# Mutating a nanobody against EutN

The target is the bacterial ethanolamine utilization protein EutN, a microcompartment shell protein. The binder is a 124-residue nanobody.

Target sequence: MQLAKVVGNVVSTSKDERLVGFKLLLIRKIDENENYIGELEIAVDTVGAGAGEVVIVVRSGGARHAAGREQAPLDAAIVGIVDTVEMEM

Starting nanobody: EVQVVESGGGLVQPGGSLRLSCAASGFDSSIVEYAIAWYRQAPGNQHERVAIIASDGGTLYRDSVKGRFTISRDNAKNTGYLQMNSLKSEDTAVYYCATLVVYKEGGPRLTPYWGQGTQVTVSS

Folding the sequences together gives this model.
Amino acid sequence: MQLAKVVGNVVSTSKDERLVGFKLLLIRKIDENENYIGELEIAVDTVGAGAGEVVIVVRSGGARHAAGREQAPLDAAIVGIVDTVEMEM
Amino acid sequence: EVQVVESGGGLVQPGGSLRLSCAASGFDSSIVEYAIAWYRQAPGNQHERVAIIASDGGTLYRDSVKGRFTISRDNAKNTGYLQMNSLKSEDTAVYYCATLVVYKEGGPRLTPYWGQGTQVTVSS
Repeated sequence: MQLAKVVGNVVSTSKDERLVGFKLLLIRKIDENENYIGELEIAVDTVGAGAGEVVIVVRSGGARHAAGREQAPLDAAIVGIVDTVEMEM
Repeated sequence: EVQVVESGGGLVQPGGSLRLSCAASGFDSSIVEYAIAWYRQAPGNQHERVAIIASDGGTLYRDSVKGRFTISRDNAKNTGYLQMNSLKSEDTAVYYCATLVVYKEGGPRLTPYWGQGTQVTVSS
């Protein structure tokens, strides 16, 4: 897993059926100063993240399971927002 | 089940140092990976993220602690650390460690496991 920032939404009129039903966000990997150190990437959002938020991202088979489809074409899924992790008592 | 125990809190003068530890146990083969994070809560406030270290070693700090606090982890011991230098009265809070766990199965979710909290008091 890695730290990334949400940089935007995916707005698409594409007919790629593998993407239908997923909430898709644009992300970039960040360093400890929140500087971008990775390229722009599409991730499946499972937590309702918004632009400007620092998120926790998992990759590969974990990302496809995070999307709930083994056939999803994406390597990355957002599984958490670092500042809003809830404390349950 | 994953269990988390914090230690190392206490009373310290301004400018002093403390090292917090976050010992995690109960990991098994069902866990893919986990992050270690420190949160704090002062009386009357909501909790706030202090620092996080992801499984790839990437870190992030709250702006108010950058350059003073250092998060690290020892994966062989499943233990995280928060080195707190140049402490200020504003750092007074209960500090909570969390392990933020991803499992192989049961759907793609981040499962937080929290410790009991350790009090840090900075007072002259």

The site on EutN includes its N-terminal M1, Q2 and L3, hydrophobic strand residues such as I56 and V79, helical H65, and the stretch from V82 to M87. Target K29, E32 and D83 add charges. Numbering is sequential along each chain and follows no antibody scheme.

All structures and effects on binding here are computed predictions, not laboratory measurements. Each candidate is made from, and compared with, the working design, meaning the best so far.

## E105D

What follows from shortening this acidic CDR3 side chain?

Predicted affinity increases, and E105D enters the working design. The glutamate has no stable partner, whereas the aspartate grazes target H65. Binder A54 also gains packing against target Q2, and binder R109 against target V47, so the benefit may be indirect.

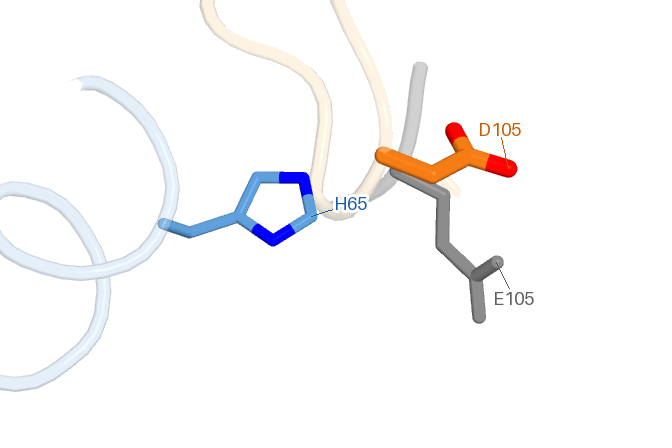
E105D beside target H65, with the old side chain gray, the new one orange and the target blue. Only one of the repeated predictions is pictured each time, with dashes for its possible hydrogen bonds; some don't hold up in repeat predictions, and the text doesn't count them.

## S55R and R109S

How does a candidate fare that gains an arginine in CDR2 and loses one in CDR3?

It is inferior by the score and is dropped. Binder S55 hydrogen-bonds to the target M1 backbone, while R55 only brushes that residue. Binder R109 rests against target V47, while S109 merely skims T46, V47 and V79. Either loss could be responsible.

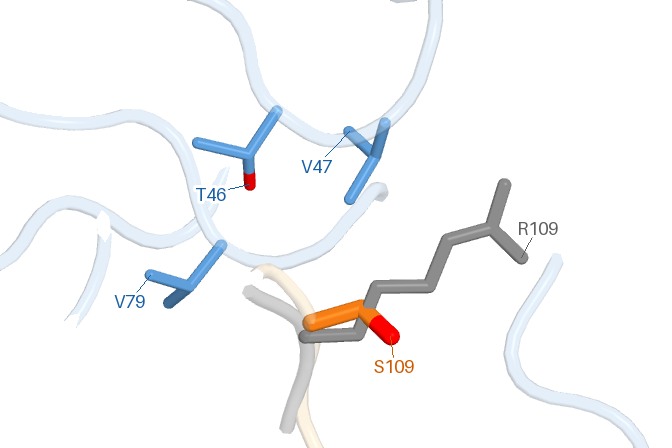
R109S with target T46, V47 and V79.

## D56G

What happens when this CDR2 side chain is removed?

Predicted affinity decreases, so D56 stays. The aspartate forms a salt bridge with target K29, packs against Q2 and shares a backbone hydrogen bond with M1. Glycine keeps only faint contact with M1, and neighboring binder residues A54 and S55 lose contacts too, suggesting a loosened loop.

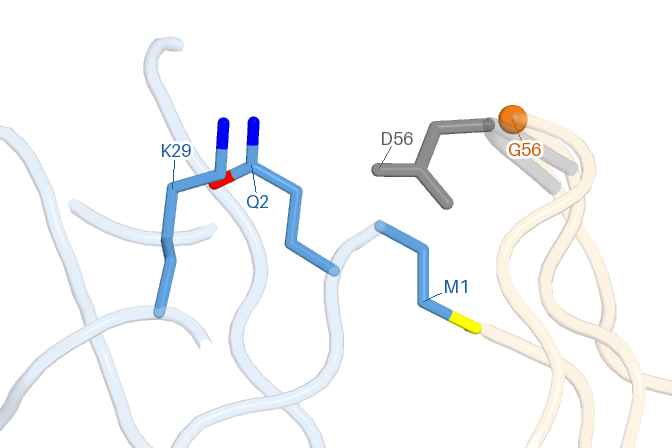
D56G with target M1, Q2 and K29.

## D56S and L110Y

What about serine at that position, together with tyrosine in CDR3?

The calculation strongly disfavors the pair, and neither is kept. In the working design, binder L110 packs against target I56, V79 and G80, and D56 engages the target's N-terminus. The candidate cannot be placed reliably, so its contacts are unknown. Tyrosine may be too bulky, but its effect cannot be separated from serine's.

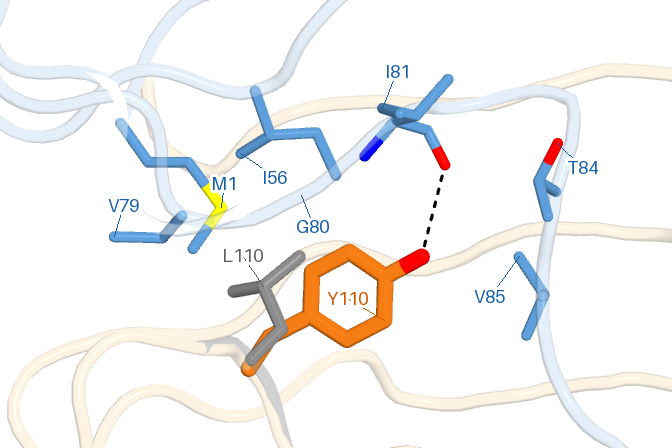
L110Y amid target residues including I56, V79 and G80.

## Y103F and G106E

Does it matter if CDR3 loses a hydroxyl and gains a negative charge?

Predicted affinity is essentially unchanged, and the working design stands. Binder Y103 only grazes target H65, and F103, G106 and E106 have no lasting contacts. Elsewhere, binder K66 gains a hydrogen bond to the target E32 backbone while binder R109 leaves target V47. Both mutated positions appear peripheral.

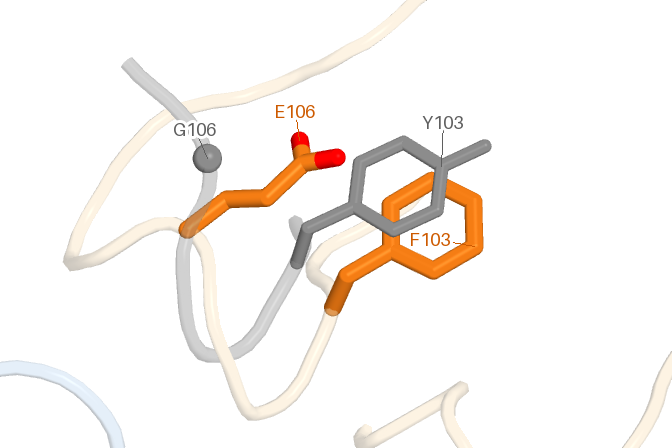
G106E and Y103F, with no target residue near enough to draw.

## A35I and L100V

How does a larger hydrophobic residue in CDR1 combine with a smaller one in CDR3?

The combination is predicted to impair binding severely and is discarded. Beforehand, binder A35 lightly touches target M1 and binder L100 packs against target V85. Afterwards, no dependable arrangement emerges. Crowding at 35 and lost packing at 100 are both plausible.

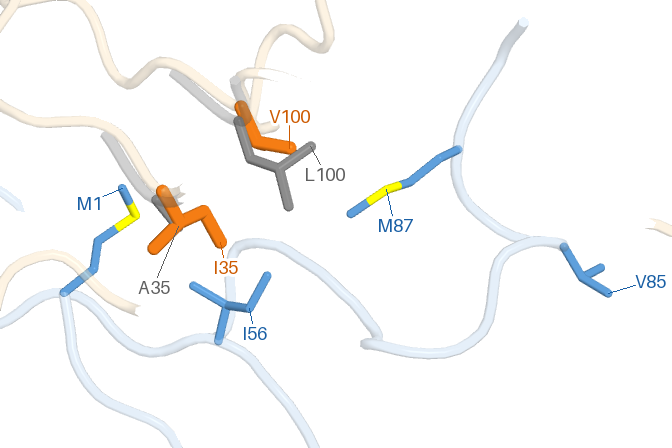
L100V and A35I with target M1, I56, V85 and M87.

## A35Q

What does glutamine at binder position 35 do alone?

Predicted affinity decreases sharply, and alanine remains. Its light contact with target M1 gives way to a complex too uncertain to interpret. A long polar side chain may not fit beside this largely hydrophobic patch.

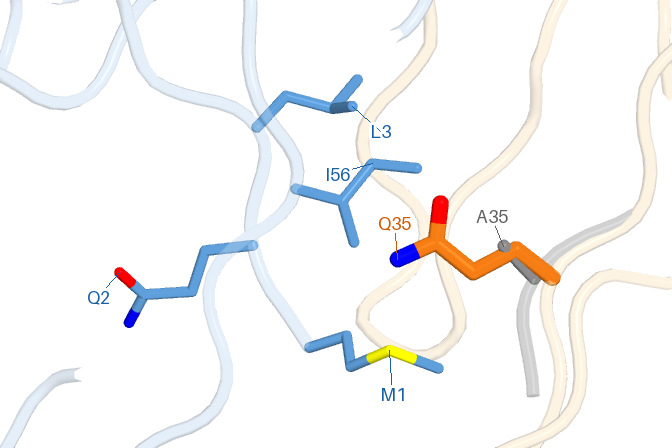
A35Q with target M1, Q2, L3 and I56.

## E33R and L100F

What comes of a CDR1 charge reversal plus an aromatic ring in CDR3?

This candidate is far inferior by the score and is set aside. Binder E33 packs against target M1 and hydrogen-bonds to its backbone, while binder L100 meets target V85. The replacements yield no trustworthy placement. Arginine might be repelled by the target's N-terminal amino group, or phenylalanine might crowd the interface.

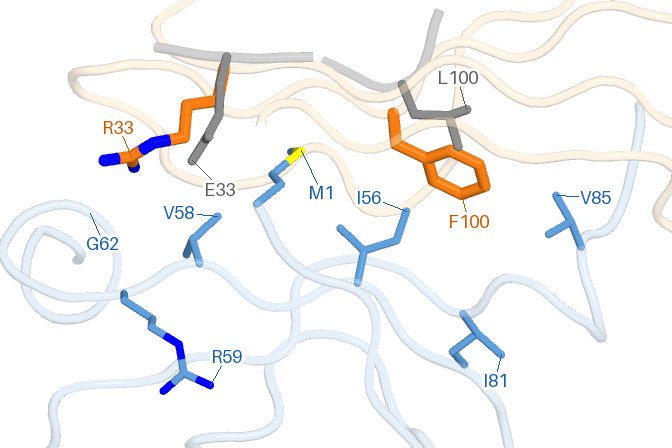
L100F and E33R among target residues including M1, I56, R59 and V85.

## A54V

How does CDR2 respond to a small branched side chain?

The mutation is predicted to improve binding and is carried forward. Alanine packs against target M1 and Q2, and valine keeps both while reaching L3. Its extra methyl groups probably fill hydrophobic space there.

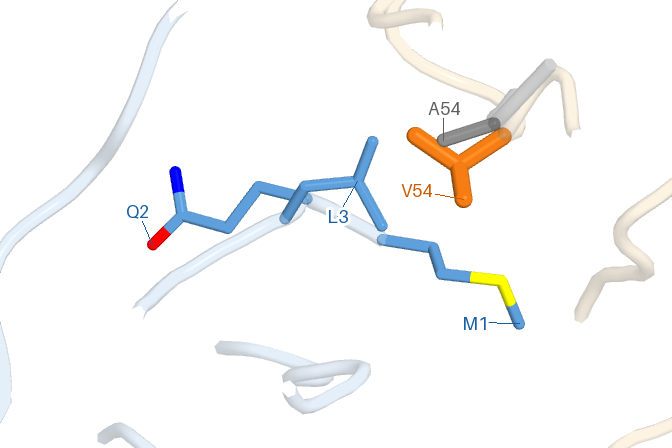
A54V with target M1, Q2 and L3.

## K104S

What is the effect of trading this CDR3 lysine for serine?

The calculation shows no clear preference, so K104 stays. Both residues hydrogen-bond to target H65 through their own backbone, which likely explains why the side chain matters little.

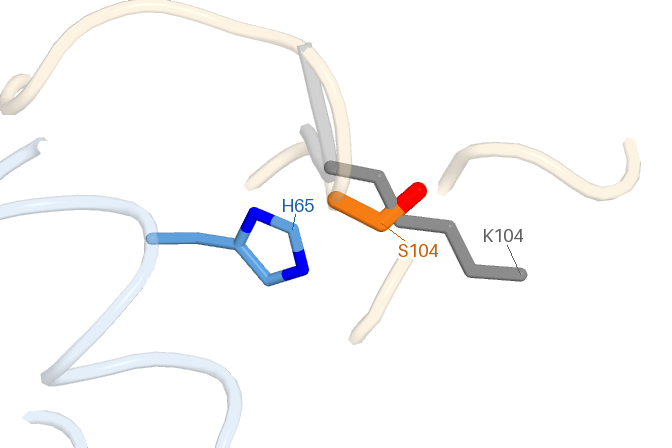
K104S beside target H65.

## P112I

What if isoleucine replaces the proline late in CDR3?

The calculation disfavors it, and proline is retained. Either residue packs against target V85, but with isoleucine, binder L110 loses target I56 and binder W114 loses its hydrogen bond to the target E86 backbone. Proline's rigid ring may hold these neighbors in position.

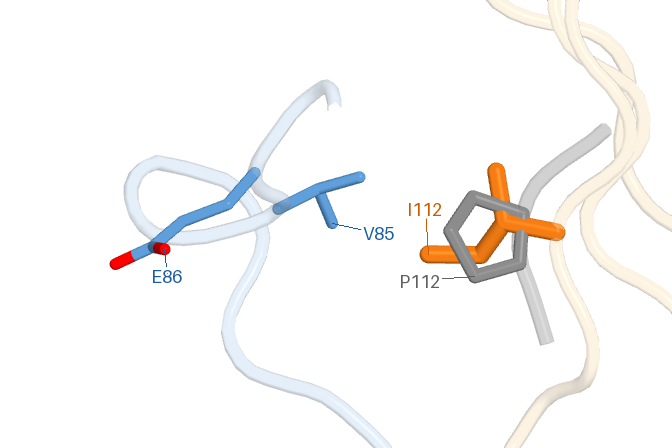
P112I with target V85 and E86.

## A35V

How does valine fare at position 35 of CDR1?

Predicted affinity decreases steeply, and the mutation is dropped. Valine packs against target M1 and I56, where alanine only brushes M1. However, binder Y39 loses its hydrogen bond to target V82, and binder I52 and L60 lose packing against target I56 and E34, respectively. Every larger residue tried here fares badly, suggesting that bulk displaces the surrounding interface.

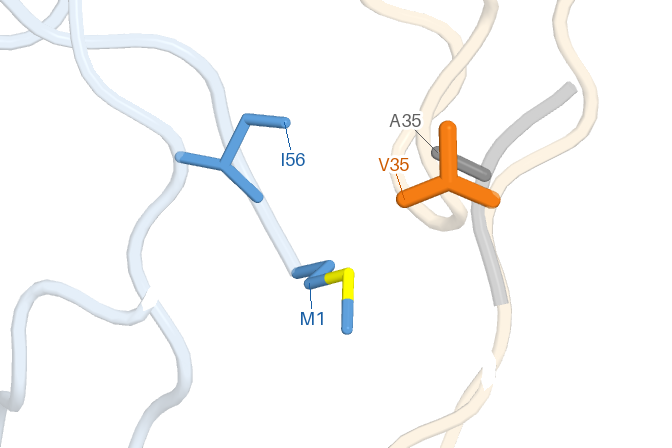
A35V with target M1 and I56.

## D56E

What changes when this acidic CDR2 side chain is lengthened?

The candidate is about equal by the score, so D56 remains. Glutamate gives up the salt bridge to target K29 and the backbone bond to M1, but still packs against Q2 and now hydrogen-bonds to it. Unlike glycine, it may offer enough new contact to compensate.

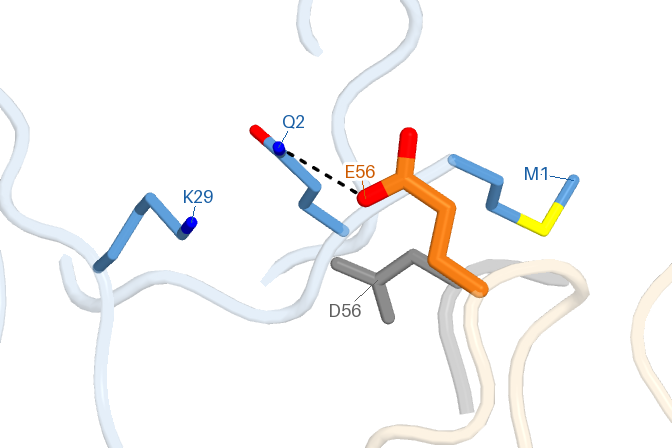
D56E with target M1, Q2 and K29.

## P108M

What does methionine do in place of this CDR3 proline?

Predicted affinity holds roughly level, and the mutation is not adopted. Both residues hydrogen-bond through their backbone to target T46 and pack against T46 and A66. Methionine also reaches target A67, apparently to little effect.

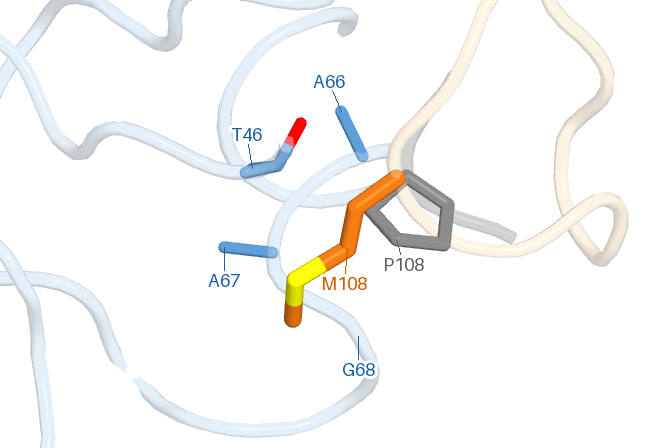
P108M with target T46, A66, A67 and G68.

## Y34L

What results from exchanging a CDR1 tyrosine for leucine?

The exchange is predicted to impair binding greatly, so Y34 stays. Tyrosine makes only glancing contact with target M1, and the leucine candidate has no reliable placement. The contacts do not explain so large an effect, though the ring may support the loop's shape.

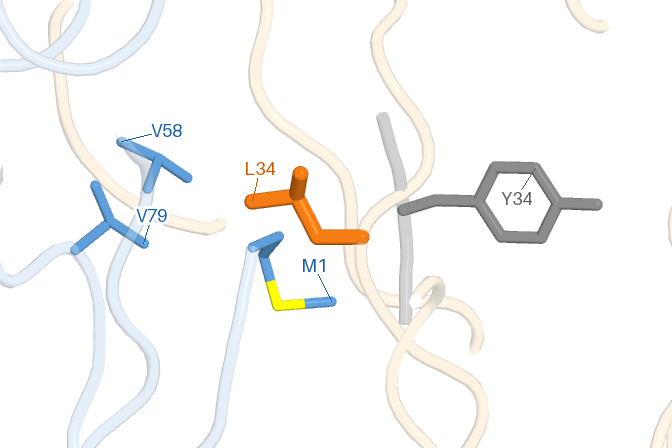
Y34L with target M1, V58 and V79.

## I31T and I52M

What happens when isoleucines become threonine in CDR1 and methionine in CDR2?

The calculation favors the pair, and both join the working design. Binder position 31 has no persistent contact either way, and M52, like I52, packs against target I56 and V82. Binder L60 moves from target E34 and V54 to L3 and V82, while binder Y39 shifts its hydrogen bond from the backbone of target V82 to that of V85. Flexible methionine may permit this repacking, but neither mutation is tested alone.

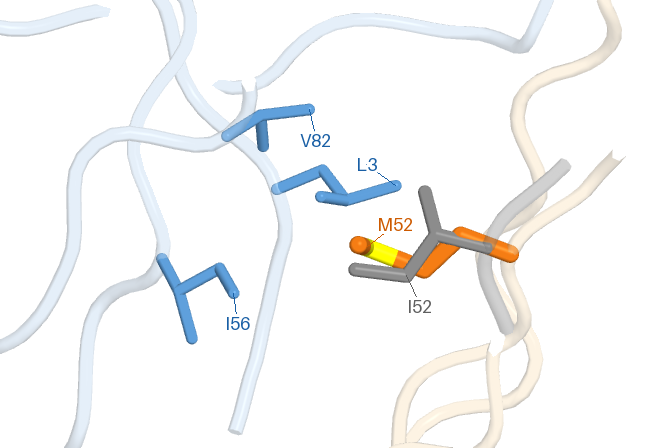
I52M with target L3, I56 and V82.

## The final design

The best design overall carries I31T, I52M, A54V and E105D. It is far superior to the start by the score, and its interface is predicted with moderate confidence.

Final sequence: EVQVVESGGGLVQPGGSLRLSCAASGFDSSTVEYAIAWYRQAPGNQHERVAMIVSDGGTLYRDSVKGRFTISRDNAKNTGYLQMNSLKSEDTAVYYCATLVVYKDGGPRLTPYWGQGTQVTVSS

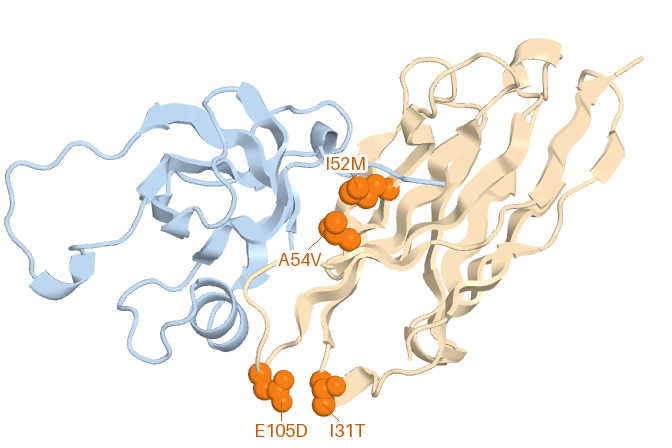
The final complex, with the target pale blue, the binder pale orange and side chains that differ from the start as orange spheres.

## What EutN wants from a binder

The predictions favor surrounding the target's N-terminus with polar partners and fitted hydrophobic packing. On the binder, that means E33 and S55 bonding to the target M1 backbone, aspartate or glutamate at 56 against target Q2, and valine at 54 reaching target L3.

They also favor nonpolar cover for the hydrophobic surface: binder M52 and L60 over target L3, I56 and V82, binder L110 on target V79, and binder L100 on target V85. The framework, never mutated here, contributes Y39, H47, Y96 and W114 along the target's tail, plus a salt bridge from R49 to target D83.

The calculations argue against enlarging binder A35, putting glycine at 56, or making Y34L or P112I, while the substitutions tried at 103, 104, 106 and 108 are tolerated. Added bulk appears useful only where it leaves the neighboring interface well packed.